# Nanobody Recognition of a TfoX N-Terminal Domain

The surface covered by the nanobody is mostly helical, with strand and loop residues alongside, and it mixes hydrophobic side chains with charged ones. It belongs to a bacterial TfoX N-terminal domain-containing protein.

Target sequence: MPVSESFRTYVLEQLDRAIPHVRAKDMFGGVGLYFTDIFFGIIFDDALYLKVNDFTRPHFEAYGMGPFKPYGEEGSSLQFYRVPEEILENPEALRDWAREALAVALEKKAMRIAAEKKRRRRTGR

Starting nanobody (VHH) sequence: QLQLVESGGGLVQAGGSMRLSCAASRNIEAFTMGWHRQAPGKQRELVAKIFVLIADYADSVKGRFTISRDNTKNTVYLQMNSLKVEDTAVYYCAAEYIIQRQQYWGQGTQVTVSS

Computed backbone of the complex, before any changes:
Amino acid sequence: MPVSESFRTYVLEQLDRAIPHVRAKDMFGGVGLYFTDIFFGIIFDDALYLKVNDFTRPHFEAYGMGPFKPYGEEGSSLQFYRVPEEILENPEALRDWAREALAVALEKKAMRIAAEKKRRRRTGR
Amino acid sequence: QLQLVESGGGLVQAGGSMRLSCAASRNIEAFTMGWHRQAPGKQRELVAKIFVLIADYADSVKGRFTISRDNTKNTVYLQMNSLKVEDTAVYYCAAEYIIQRQQYWGQGTQVTVSS
């Protein structure tokens, strides 16, 4: 579903109050959210989703939030979870959750780089 | 797991400049890195912190100090300009891993500003 312009603007205003210089990039069906080159969030179906890992997912679930489902249940992404409106509306809370998502994204980048480096050493590069 | 080693401290005249370095034993990209200081008889206070490219400063140092990082060297810097006698303290490098809320500290480096 297309993201409404009013919701897109609202989320970007809230994020700017929490983390300056968030960039939005239109994607198929939604909006990708970046700080520098770090992809950490999605706007889709007029909801905000943030990147998670096994350590951070529980507090999203404690609010009753679920994963990003671009293709319904079959297509769920466990890497992005919905942000409750209570958090979205509170810039200080949103700052904590968004910075957490940035840290998760950086951790996953570091893991991919380390895995590629190990594979290259085993194959002789 | 994460070791932090400060360097660059010493004696400097008021109005002078000094650059502190903090070398980390591993990748620090996902950490909030910071500098704290403790003057004699005072509590340790935050001086500056940086997460990715987002820097925050104590009011007493804004415009004079700059925190930066070089992820290729796993190193964080504190550039201190227009130094005052009041900046005399032991400066500590700190790292916080926000996901697990775990903190790491260096041993500190003395900065002495003489009038």

All structures and outcomes described here are predictions from models, and none has been tested by experiment. Numbering is sequential along each chain and follows no antibody scheme. Every substitution is made in the binder, and each design is compared with its parent, the best design up to that point. Substitutions carry forward only when a design becomes the parent.

## CDR2 and CDR1 around target F35 and A103

With L to I at position 53 in place, predicted binding is stronger than for the starting nanobody, and this design becomes the parent. The starting nanobody cannot be placed reliably on the target, whereas I53, in CDR2, rests against target F35 and T36. Because the two side chains are isomers, the gain presumably reflects shape.

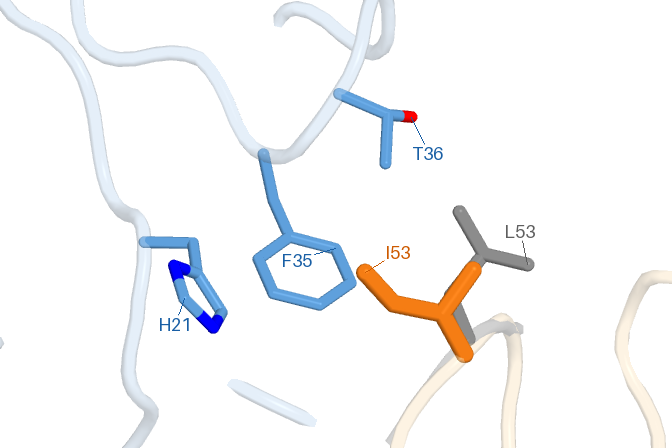
L to I at position 53, with the old side chain in gray, the new one in orange and target H21, F35 and T36 in blue. Throughout, dashed lines are the polar contacts of just the one model drawn; the description keeps to bonds found in a majority of the models.

As long as A to L at position 30 and I to L at position 53 are included, the binder is expected to underperform the parent. In the parent, A30 of CDR1 lies against target A103; the variant has no dependable binding mode. Since it also reverses the previous gain, L30 cannot be judged separately.

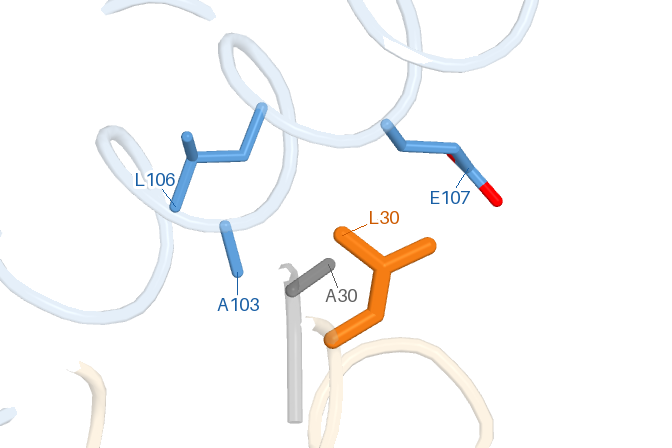
A to L at position 30, beside target A103, L106 and E107.

The variant with I to R at position 54 is predicted to bind about as well as the parent. I54 packs against target I19 and F35, while arginine only grazes D16, R17, A18 and P20. New CDR1 contacts may compensate: binder R26 forms a salt bridge with target E107, N27 meets target A110, and A30 reaches target E107.

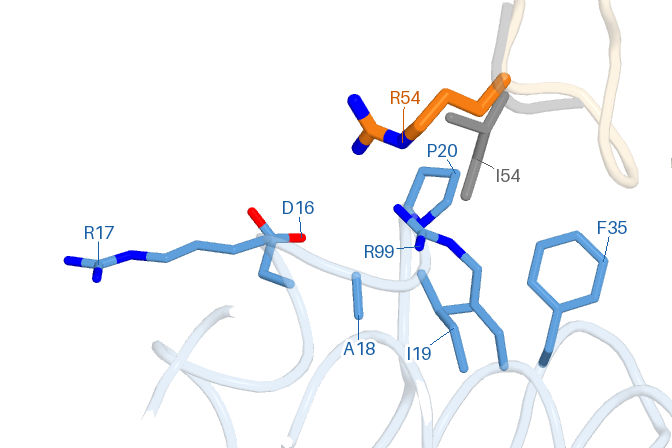
I to R at position 54, with target D16 through P20 and F35.

With I to P at position 53 and D to E at position 56, modelled binding is about the same as the parent's. Proline keeps target F35 but loses T36, and either acid at position 56 only brushes target R99. Binder I54 shifts from target F35 to P20, and A30 gains target L106 and E107, so gains and losses may cancel.

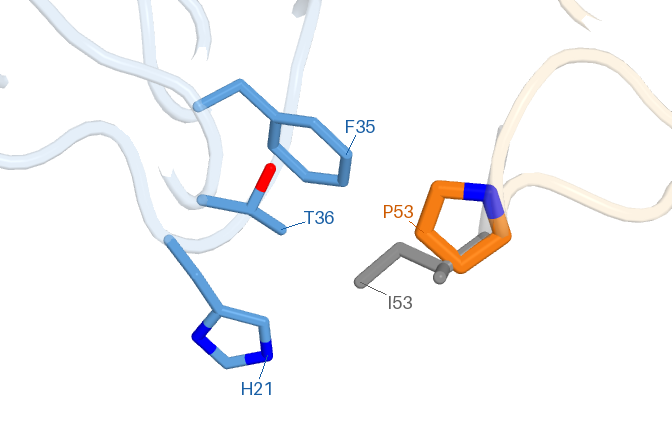
I to P at position 53, near target H21, F35 and T36.

A binder carrying V to L at position 52 is expected to underperform the parent. V52 sits against target F35, and with leucine the complex is no longer modelled reliably. Leucine branches one carbon farther from the backbone, which may suit this site poorly.

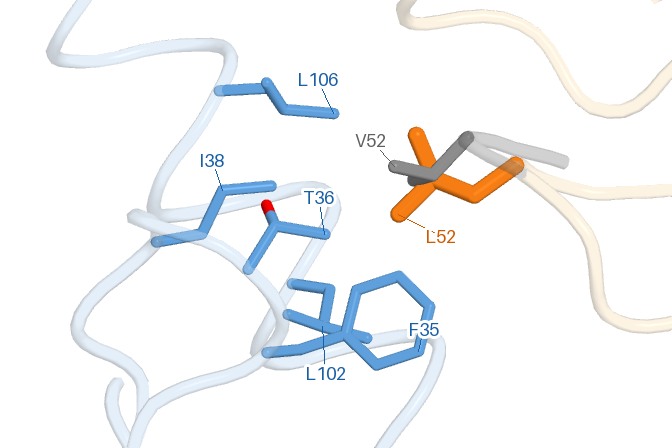
V to L at position 52, with target F35, I38, L102 and L106.

The design combining E to V at position 29 with A to Y at position 30 is predicted to bind worse. In the parent, E29 lies against target L106 and pairs with target K109. The variant's placement is uncertain, but valine cannot form that salt bridge, and tyrosine may crowd target A103.

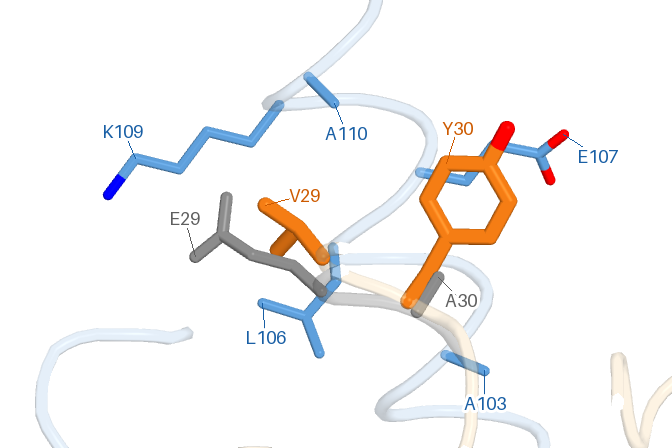
E to V at position 29 and A to Y at position 30, with target A103, L106 and K109.

## The binder loops along the helical face

With I to R at position 54 and I to F at position 99, computed binding is far weaker than the parent's. I99, in CDR3, normally nestles among target F55, T56, A103 and V104, and the variant finds no convincing orientation. R54 alone is tolerated, so suspicion falls on the bulky phenylalanine or on the combination.

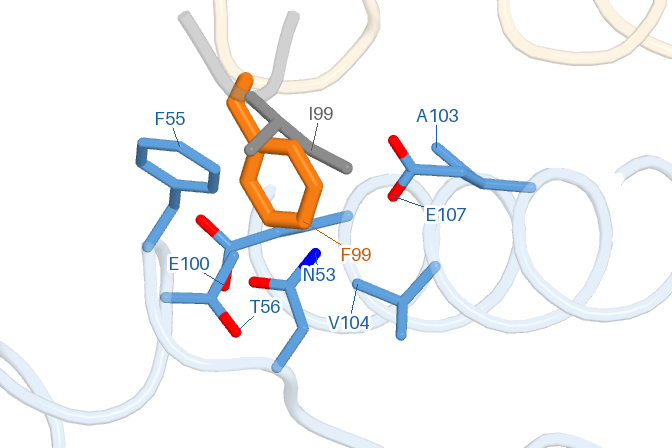
I to F at position 99, laid onto the parent's pose, with target F55, T56, A103 and V104.

As long as Q to R at position 100 is the only substitution, the binder is expected to track the parent closely. Glutamine skims target F55, whereas arginine forms a salt bridge with target E107. Binder I99 meanwhile loses target F55, which may offset the new charge pair.

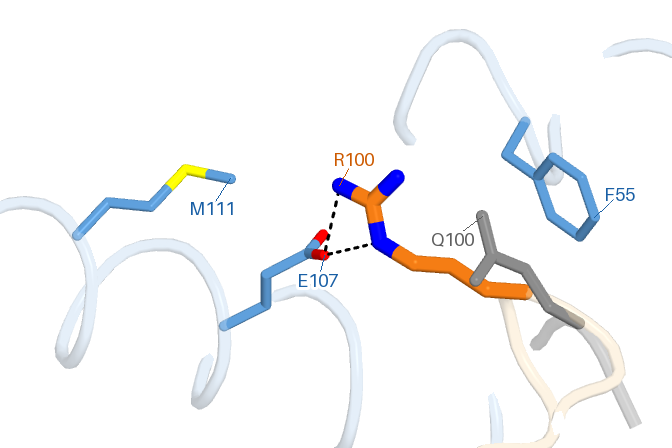
Q to R at position 100, near target F55, E107 and M111.

The variant with E to F at position 29 and A to L at position 30 is predicted to bind far worse. No reliable complex emerges. Again the acid that pairs with target K109 is removed while the residue facing target A103 grows, and either change could be responsible.

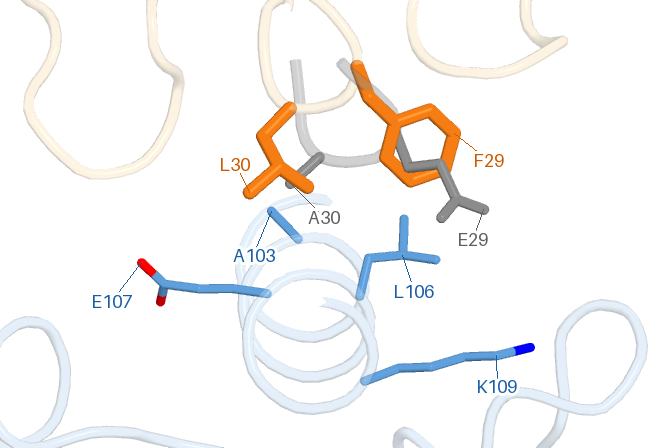
E to F at position 29 and A to L at position 30, with target A103, L106 and K109.

With F to Y at position 51 and I to W at position 53, predicted binding is much weaker than the parent's. F51 ordinarily lies against target R99 and L102, and I53 against target F35 and T36. The variant cannot be positioned with confidence; the added hydroxyl may be costly to bury, or the indole too large.

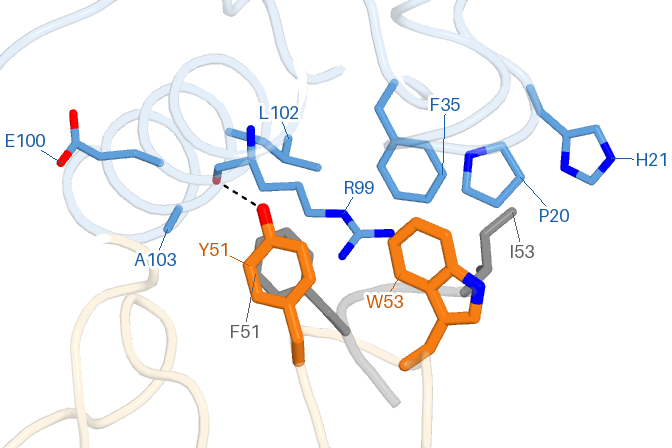
F to Y at position 51 and I to W at position 53, with target F35, R99 and L102.

A binder that includes I to M at position 53 and I to T at position 99 is expected to stay level with the parent. Methionine loses target T36 and scarcely reaches F35. Threonine, β-branched like isoleucine, keeps target T56, A103 and V104, and its hydrogen bond to E107 may make up for losing F55. Binder A30 gains target L106, while I54 trades target F35 for P20 and R99.

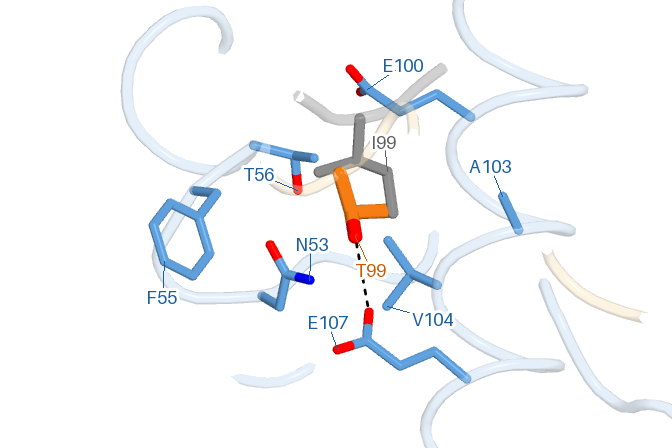
I to T at position 99, with target F55, T56, A103, V104 and E107.

The variant with F to I at position 51 binds worse, according to the prediction, and has no well-defined placement. Isoleucine is also hydrophobic, so the contact with target R99 and L102 probably depends on the reach or flat face of the ring.

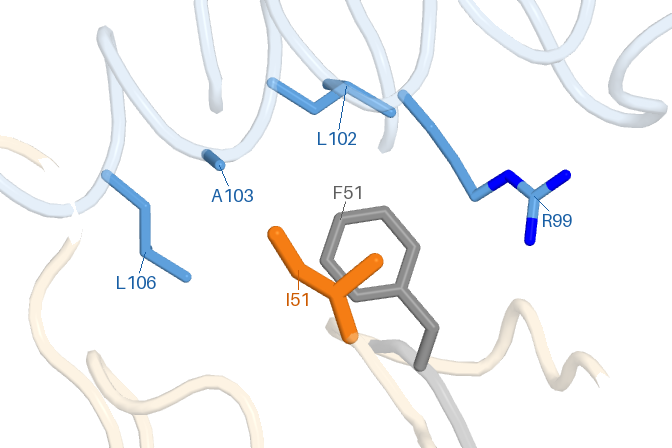
F to I at position 51, beside target R99, L102 and A103.

With F to L at position 51 and I to W at position 99, modelled binding is weaker than the parent's. The ring against target R99 and L102 is gone, and a much larger side chain replaces the isoleucine beside target A103 and V104. Either could explain why the binder's position becomes uncertain.

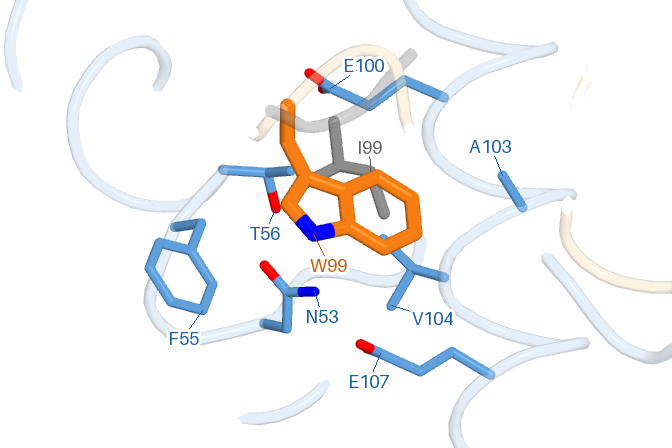
I to W at position 99, with target F55, T56, A103 and V104.

## CDR2 between strand and helix

When I to P at position 53 is included alone, the binder is expected to match the parent closely. As before, proline retains target F35 without T36, and binder I54 moves from target F35 to P20. The T36 contact thus appears dispensable, although the contacts do not explain why proline serves where leucine does not.

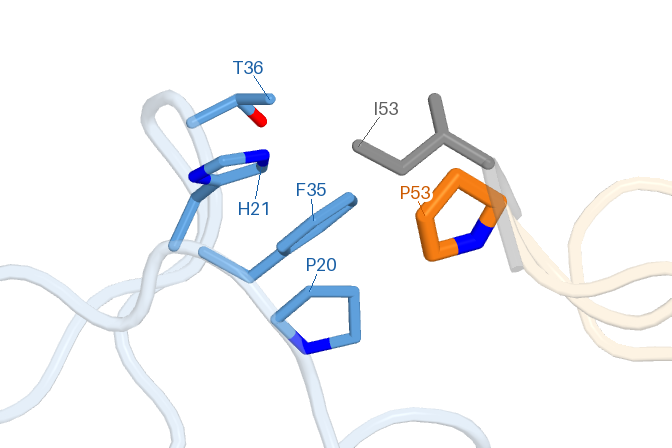
I to P at position 53, with target P20, F35 and T36.

The variant with V to I at position 52 is predicted to bind better and becomes the parent. Valine contacts only target F35, while isoleucine also reaches I38, L102 and L106, spanning strand and helix. Given the poorer result with leucine, the site seems to reward extra volume when β-branching is preserved.

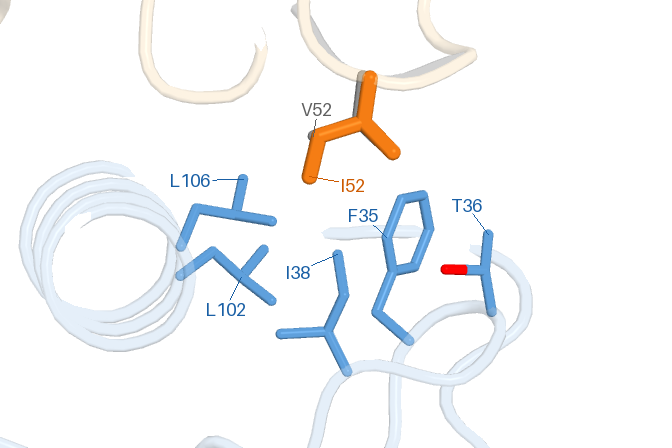
V to I at position 52, with target F35, I38, L102 and L106.

With E to I at position 29 and I to L at position 52, computed binding is far weaker than for this new parent. The design has no trustworthy pose. It removes the acid that pairs with target K109 and replaces the well-packed I52 with a residue already unfavorable there, so both substitutions may contribute.

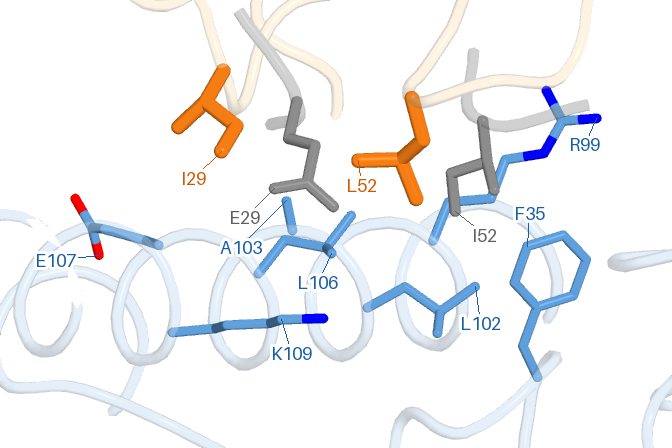
E to I at position 29 and I to L at position 52, with target F35, L102, L106 and K109.

## Around target R99 and E107

As long as T to D at position 32 and I to L at position 54 are both included, the binder is expected to outbind the parent, which it replaces. T32, in CDR1, has no lasting target contact, whereas aspartate forms a salt bridge with target R99. L54 keeps target F35 and adds P20, and binder D56 pairs with target R95. Charge complementarity and broader packing may both help, but their effects cannot be separated.

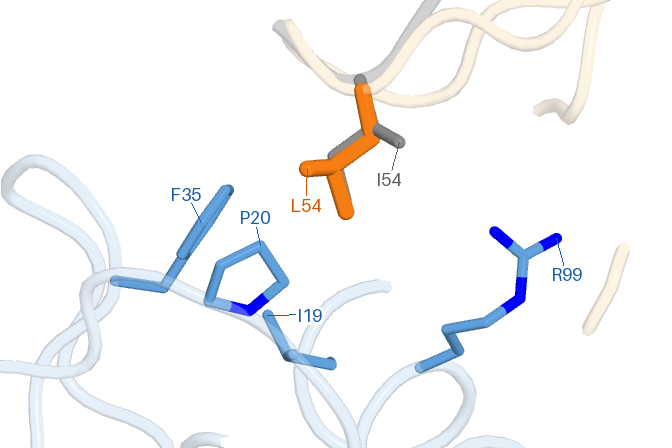
I to L at position 54, with target I19, P20, F35 and R99.

The design with Y to D at position 97 and Q to R at position 100 is predicted to bind better, and both substitutions are kept. Y97 hydrogen-bonds to target E107, while D97 has no persistent partner on the target. R100 preserves glutamine's contact with target F55 and adds a salt bridge to E107. R100 alone makes little difference in an earlier parent, so any benefit from it may depend on D97 or on the intervening substitutions.

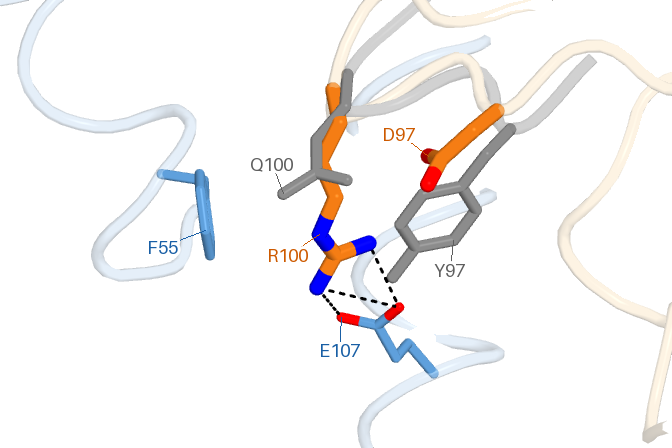
Y to D at position 97 and Q to R at position 100, with target F55 and E107.

## The interface as a whole

The best design carries D32, I52, I53, L54, D97 and R100. It is predicted to bind far better than the starting nanobody, and its interface is modelled with confidence.

Final sequence: QLQLVESGGGLVQAGGSMRLSCAASRNIEAFDMGWHRQAPGKQRELVAKIFIILADYADSVKGRFTISRDNTKNTVYLQMNSLKVEDTAVYYCAAEDIIRRQQYWGQGTQVTVSS

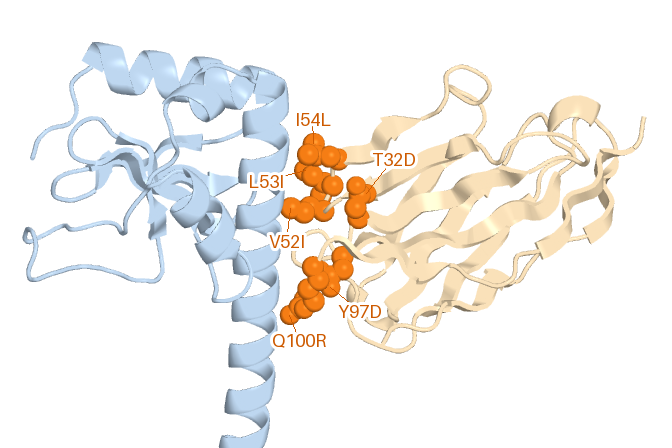
The final complex, with the target in pale blue, the binder in pale orange and side chains that differ from the start as orange spheres.

The predictions favor a hydrophobic CDR2 that spans the target's strand and helix. Binder position 51 prefers phenylalanine against target R99, L102 and A103, and position 52 prefers isoleucine among target F35, I38, L102 and L106. Positions 53 and 54 are more permissive, with isoleucine and leucine together covering target F35, T36 and P20. In CDR3, I98 lies against target R99 and E100, and a compact, β-branched residue at position 99 suits target A103 and V104.

Around this core, the models favor complementary charges: binder D32 opposite target R99, and R100 opposite target E107, although each is retained as part of a double substitution. Binder K49 remains near the like charge of target R95, a possible repulsion left untested.

The predictions argue against leucine at positions 52 and 53 and against losing the ring at position 51. On the less direct evidence of paired substitutions, they also discourage large aromatics at positions 53 and 99, hydrophobic replacements for E29, and bulky residues in place of A30.